Design review of a nanobody against an alphaproteobacterial transcriptional repressor

The target, a transcriptional repressor from Alphaproteobacteria, or possibly one domain of it: MNLINLENASKKDLDIILNDCGWRQTKQRVVLLKTIFNGIDKHFSVNSIEQVLKDNGSFFSYTTLFENLNTLTDKGYLKRLTCDKRYFYDTNTSDHIHVFNEDENKIYDYEEYKIIHKDLPIPACLDLLKEYSLVINLKKK

The starting nanobody (VHH), numbered sequentially rather than by an antibody scheme: EVQLVESGGGLVQTGDSLRLSCAASGSDSPFVLMAWFRQAPGKQRELVARVILETIKDYADFAKVRFTISRDTAKQTVYLQMSSLRPEDTAVYYCAVRQGGRDYWGQGTQVTVSS

The predicted pose of the binder on its target:
């Protein structure tokens, strides 16, 4: 689900998020916000978004990026998921179920995972939990 | 806790205008997404319009010409200006916000448009 798209955001729009986070508008933070909130529902780690930013010519320290992502999470712009002692961030902040596949080291929305992995038996009772935030870890055998 | 108070509904005639208001409270952060939905009897709830941040607005096709969504960020209040109302606009109109991954809904305000 697409929640926020800042690609064409005005200064007023950006200032709402920046002021809420206690941040000044900087080129770095504008690039970060526009990279995260581009109208595409996505999951990412600190490392994966760091790589996207580097590919676009923006360089953040891991610590700075981690702090910024956690501030956005604390303010409700992102949801943080903890899977296998790792953090993932989700731009869809609604309650929904996730699947973490250890073999792929990748997190999915449960509804997407059902479509991709049709052969995996998934209990029907999981559909009843759609209003909860749940991560299903598919451990390696 | 997040609370939503809708007002402005009522009985009007075809061609009239109405302005709905929804005041949101219960969060230290601004409500970044605010929206209006409607539900006619026997139908599913459908999006009418939403505003994201200050200026980013989306409208359902039926609303694009006749309805305008706006917000007052300082008051955390969202408005729906409805003009050229038609009988098919008769519905309960719900204010909605999203905070912390949850949707919060008002109790709804009835809009009835007579012929």
């Amino acid at each position: 689900m697409n929640l926020i798209n800042l690609e064409n955001a005005s200064k007023k729009d950006l200032d709402i998020i920046l002021n809420d986070c206690g941040w000044r508008q900087t080129k770095q933070r504008v690039v970060l916000l526009k990279t995260i909130f581009n109208g595409i529902d996505k999951h990412f780690s600190v490392n994966s978004i760091e790589q996207v930013l580097k590919d676009n010519g923006s360089f953040f320290s891991y610590t700075t990026l981690f702090e910024n992502l956690n501030t956005l999470t604390d303010k409700g712009y992102l949801k943080r998921l903890t899977c296998d002692k790792r953090y993932f961030y989700d731009t869809n902040t609604s309650d929904h179920i996730h699947v973490f596949n250890e073999d792929e080291n990748k997190i999915y929305d449960y509804e997407e995972y059902k479509i991709i992995h049709k052969d995996l038996p998934i209990p029907a009772c999981l559909d009843l939990l759609k209003e909860y935030s749940l991560v299903i870890n598919l451990k390696k055998k | 806790e997040v609370q939503l108070v809708e007002s402005g509904g009522g009985l009007v005639q075809t061609g009239d205008s109405l302005r709905l208001s929804c005041a949101a409270s219960g969060s230290d952060s601004p409500f970044v997404l605010m929206a209006w939905f409607r539900q006619a009897p026997g139908k599913q709830r459908e999006l009418v319009a939403r505003v994201i941040l200050e200026t980013i607005k989306d409208y359902a096709d039926f609303a694009k010409v006749r309805f305008t969504i706006s917000r007052d960020t300082a008051k955390q209040t969202v408005y729906l200006q409805m003009s050229s109302l038609r009988p098919e606009d008769t519905a309960v109109y719900y204010c909605a916000v999203r905070q912390g991954g949850r949707d919060y809904w008002g109790q709804g305000t009835q809009v009835t448009v007579s012929s």

The starting site combined a helical stretch of the target, from Lys12 to Asp20, with its loop residues Met1, Ile4 and Tyr77. In the binder's CDR1, Ser29 hydrogen-bonded to Asp20, Pro30 rested against Ile16 and Asp20, and Val32 met Ile4 and Tyr77. In CDR2, Leu53 lay across Asp13, Ile16 and Ile17, while Glu54, Thr55 and Ile56 gathered around Asp13. Arg98 in CDR3 touched the target's Met1.

All structures and binding changes described here were computed, not measured. Each step made one or more substitutions in the parent sequence, meaning the best design up to that point, and was compared with it.

1. With P30I included, the binder was predicted to underperform the parent sequence. Its Pro30 had sat against the target's Ile16 and Asp20, but the variant could not be placed reliably, so its contacts were unknown. A bulkier, branched side chain may have fitted poorly so close to the helix. The substitution was dropped.

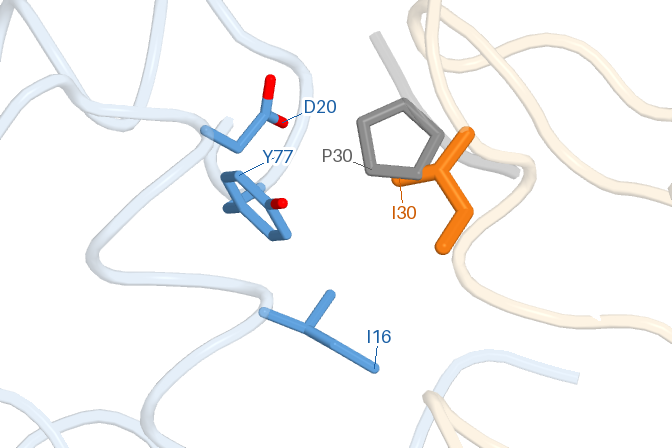
P30I near the target's Ile16, Asp20 and Tyr77, with the old side chain in gray, the new one in orange and target residues in blue. The close-ups each come from a single predicted structure, whose polar contacts are dashed; the text counts only contacts that most of the models share.

2. For the S29K and P30K variant, predicted binding deteriorated. The binder's Ser29 and Pro30 had both contacted the target's Asp20, which might seem an inviting partner for lysine, yet no dependable pose emerged. Long, charged side chains may have been hard to accommodate beside the target's Ile16, although the two effects could not be separated. Neither was kept.

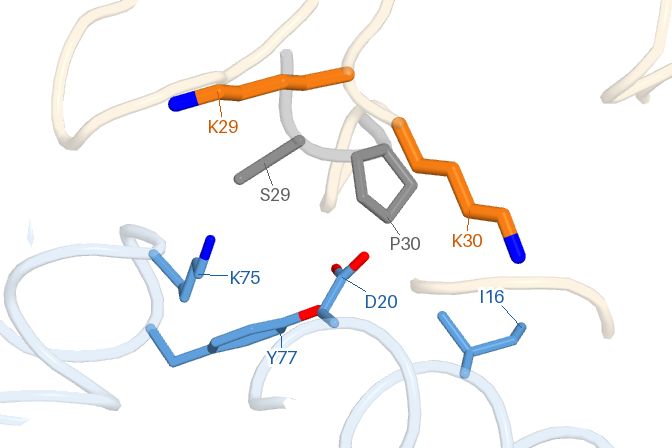
S29K and P30K with the target's Ile16, Asp20, Lys75 and Tyr77.

3. The modeled complex suggested that E54Q left binding about the same. The binder's Glu54 had leaned on the target's Lys12 and hydrogen-bonded to Asp13 through its own backbone. Glutamine kept that bond but lost the Lys12 contact, while the binder's Phe37 and Ala96 came against the target's Met1. The negative charge thus appeared dispensable. The parent sequence stayed in place.

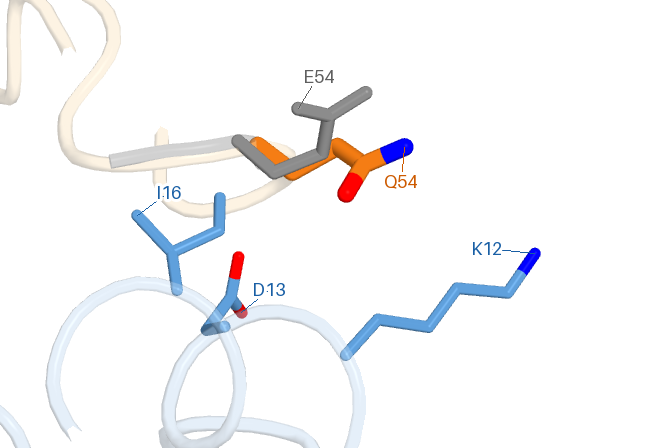
E54Q beside the target's Lys12, Asp13 and Ile16.

4. Carrying L53F and R98F, the binder was expected to fall short of the parent sequence. Its Leu53 had covered the target's Asp13, Ile16 and Ile17, and its Arg98 had touched Met1. The variant's position on the target was uncertain. A rigid ring may have suited the helix surface less well than leucine, but either substitution could have been responsible, and both were discarded.

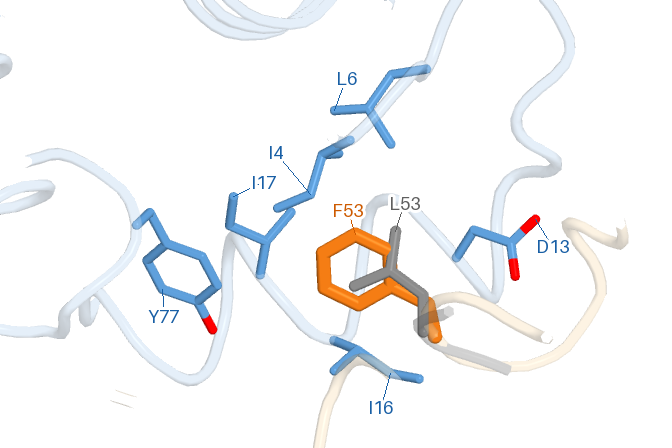
L53F among the target's Ile4, Leu6, Asp13, Ile16, Ile17 and Tyr77.

5. With E54K and R102Y together, predicted binding weakened. The binder's Glu54 had contacted the target's Lys12 and Asp13, whereas Arg102 in CDR3 had no steady partner. No trustworthy pose was obtained. Repulsion between the new lysine and the target's Lys12 was one possibility, though a tyrosine effect could not be excluded. The pair was not retained.

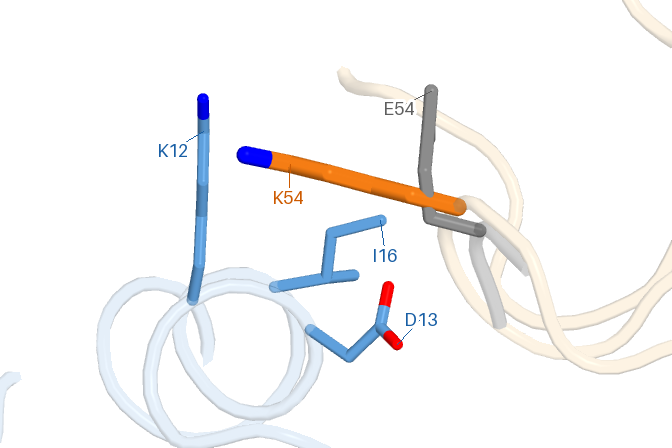
E54K next to the target's Lys12, Asp13 and Ile16.

6. The model indicated that I56Q tightened binding. The binder's Ile56 had pressed a nonpolar side chain against the target's charged Asp13, whereas glutamine hydrogen-bonded to the backbone of the target's Asn5. The binder's Arg50 and Asp58 also gained hydrogen bonds to the target's Asn2. An amide able to reach exposed loop backbone probably suited this polar spot better. The variant became the parent sequence.

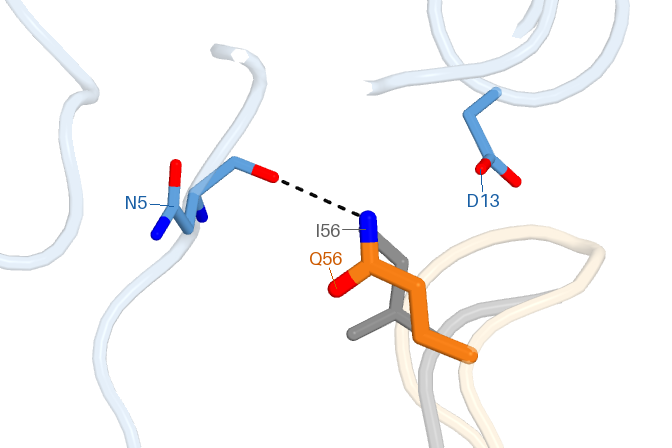
I56Q with the target's Asn5 and Asp13.

7. With D28E and E54D included, the binder was predicted to track the parent sequence closely. At CDR1 position 28, aspartate had made no lasting contact, and glutamate only grazed the target's Asp20. The binder's Asp54 kept the backbone bond to Asp13 and formed a salt bridge with Lys12, but also put its negative charge near that of Asp13. Attraction and repulsion may have cancelled. Neither substitution was adopted.

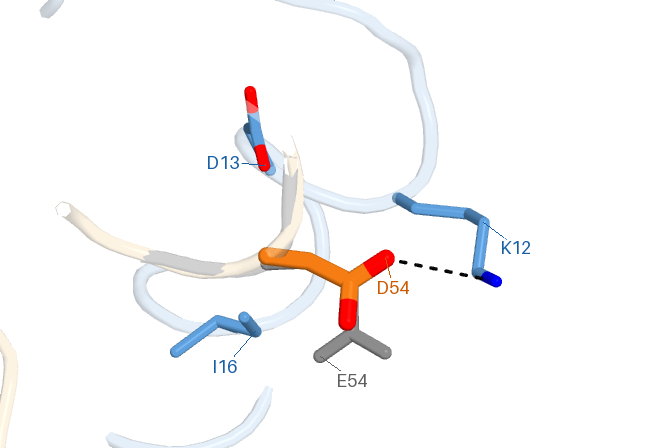
E54D alongside the target's Lys12, Asp13 and Ile16.

8. For the V32I and L33S variant, predicted binding improved. The binder's Ile32 kept valine's contacts with the target's Ile4 and Tyr77 and also reached Gly76. Leu33 had lacked a steady partner, but Ser33 hydrogen-bonded to the target's Asn2. Elsewhere in the binder, Ile52 met Ile4, Gln56 bonded to the backbone of Leu3, Arg98 moved from Met1 to Asn2, and Asp58 lost its bond to Asn2. Fuller nonpolar packing and a small polar partner for Asn2 could both have helped. Both substitutions entered the parent sequence.

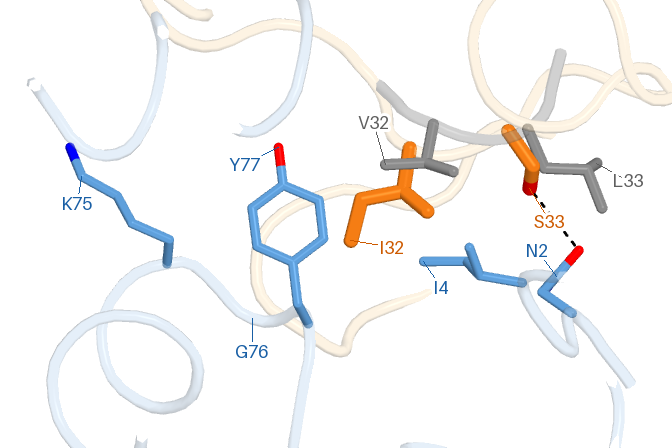
V32I and L33S with the target's Asn2, Ile4, Lys75, Gly76 and Tyr77.

9. In the modeled complex, R102Q made no appreciable difference to binding. The binder's Arg102 had held no regular contact, and glutamine merely brushed the target's Asp95, suggesting that this position lay at the margin of the interface. Arginine was retained.

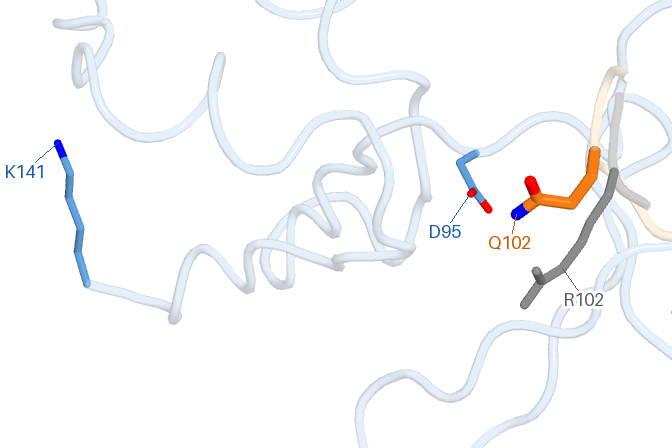
R102Q with the target's Asp95 and Lys141.

10. Bearing S33L and E54L, the binder was predicted to fall far behind the parent sequence. Restoring leucine at position 33 replaced the hydrogen bond to the target's Asn2 with a glancing contact. The binder's Leu54 kept both the Lys12 contact and the backbone bond to Asp13. The contacts therefore pointed toward position 33, although a nonpolar residue between two target charges might also have been costly. Both were dropped.

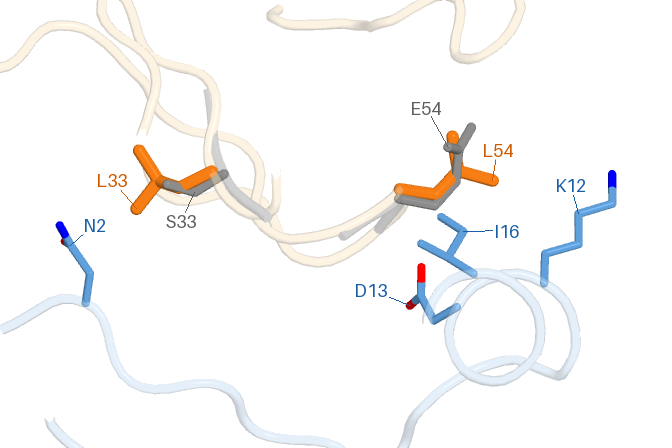
S33L and E54L with the target's Asn2, Lys12, Asp13 and Ile16.

11. For E54R combined with R102T, computed binding declined. The binder's Arg54 still touched the target's Lys12 and gained a hydrogen bond to Ser10 and a salt bridge with Asp13, but gave up the backbone bond to Asp13. Thr102, like the arginine before it, had no steady partner. Meanwhile the binder's Ser29 lost its bond to Asp20, Ile32 lost Ile4, and Leu53 lost Asp13. The new salt bridge may have come at the expense of the wider fit. The parent sequence was unchanged.

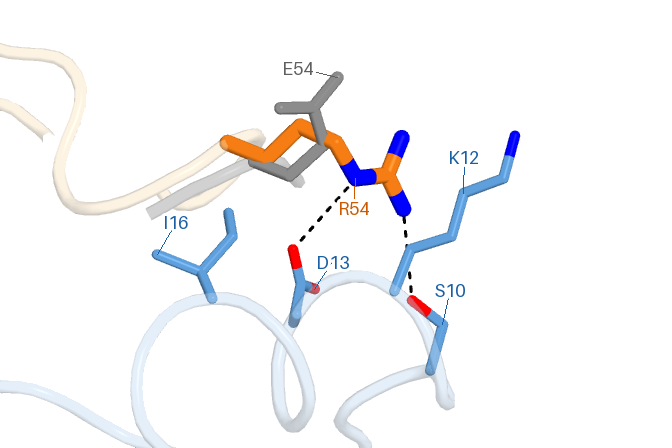
E54R with the target's Ser10, Lys12, Asp13 and Ile16.

12. The modeling suggested that P30A with R98Y strengthened binding. Unlike proline, the binder's Ala30 had a backbone NH to offer, and its backbone hydrogen-bonded to the target's Asp20, while Ser29's bond to that residue disappeared. In the parent sequence, Arg98 had touched the target's Asn2 and Ser94 and bonded to both side chain and backbone of Thr93. Tyr98 kept the Asn2 contact and the Thr93 side-chain bond, and bonded to the backbone of Ser94. The freed backbone or the stiffer, hydroxyl-bearing ring could have explained the gain. Both were carried forward.

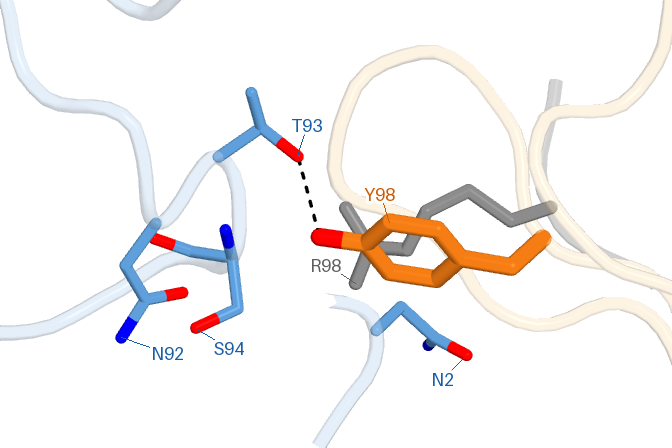
R98Y with the target's Asn2, Asn92, Thr93 and Ser94.

13. With S33A alone, the binder was expected to underperform the parent sequence by a wide margin. Removing the hydroxyl abolished the hydrogen bond to the target's Asn2 and left Ala33 without steady contact. The binder's Ala30 also lost its bond to Asp20. Small size was evidently not enough, and the hydroxyl probably helped hold CDR1 in position. Serine stayed.

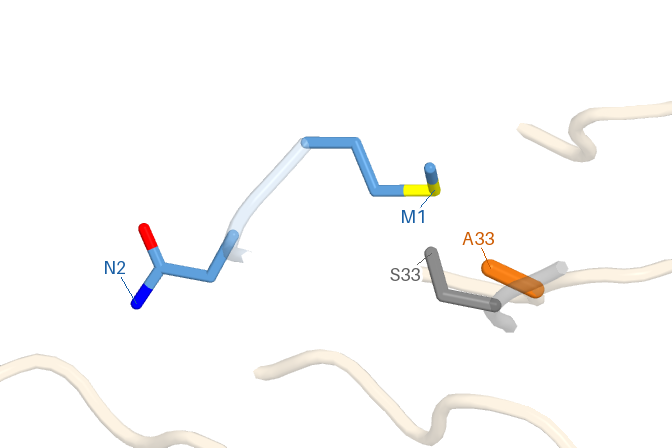
S33A near the target's Met1 and Asn2.

14. For the I52L and Y98N variant, predicted binding worsened. The binder's Leu52 met the target's Asn2 and Ile4 as isoleucine had, but Asn98 kept none of tyrosine's contacts with Asn2, Thr93 and Ser94. The pose shifted, and the binder's Ser33 lost its bond to Asn2. Asparagine was plausibly too short to span these loops, though the leucine might have contributed to the shift. Neither was kept.

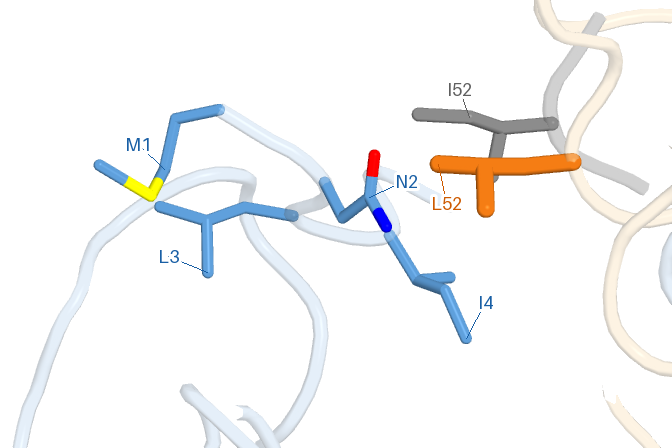
I52L beside the target's Met1, Asn2, Leu3 and Ile4.

15. The model suggested that L53K with T55N loosened binding greatly. The binder's Leu53 had covered the target's Ile16 and Ile17 beside Asp13, and Thr55 had held Asp13 through both backbone and side chain. The variant could not be docked with any certainty. Putting a charge on a nonpolar patch and disturbing threonine's bonding geometry were both plausible causes. The pair was rejected.

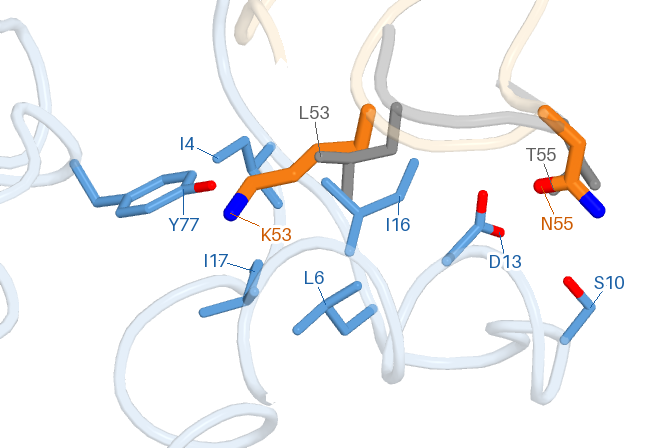
L53K and T55N, laid onto the earlier design's pose, with the target's Ile4, Leu6, Ser10, Asp13, Ile16, Ile17 and Tyr77.

The best design came from step 12 and carried P30A, V32I, L33S, I56Q and R98Y. It was predicted to bind far better than the starting nanobody, with moderate confidence in the modeled interface.

Its sequence: EVQLVESGGGLVQTGDSLRLSCAASGSDSAFISMAWFRQAPGKQRELVARVILETQKDYADFAKVRFTISRDTAKQTVYLQMSSLRPEDTAVYYCAVYQGGRDYWGQGTQVTVSS

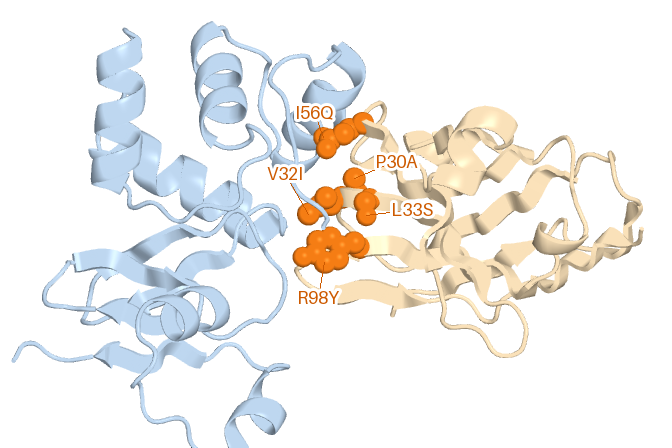
The whole final complex, with the target in pale blue, the binder in pale orange and side chains that differ from the start as orange spheres.

Overall, the predictions favored a binder that paired nonpolar contacts with hydrogen bonds to the target's N-terminal loop. The clearest preferences were a small hydroxyl side chain at binder position 33, facing the target's Asn2 alongside the binder's Arg50, and glutamine at 56, reaching the backbone of Leu3 and Asn5. Aliphatic side chains at binder positions 32, 52 and 53 covered the target's Ile4, Tyr77, Ile16 and Ile17, while the binder's Thr55 and the backbone of residue 54 held Asp13. Alanine at 30, bonding to Asp20, and tyrosine at 98, reaching Thr93 and Ser94, were favored as a pair. The binder's framework Thr73 against Ile16 and its Gln99 bond to the backbone of Lys75 completed the interface.

The predictions argued against removing the hydroxyl at binder position 33 or placing a bulky residue at 30. Less certainly, since these were tested only in pairs, they disfavored lysine at 29, phenylalanine or lysine at 53, a positive charge or leucine at 54, asparagine at 55, and a short side chain at 98. Conservative polar substitutions at 28, 54 and 102 offered no predicted gain.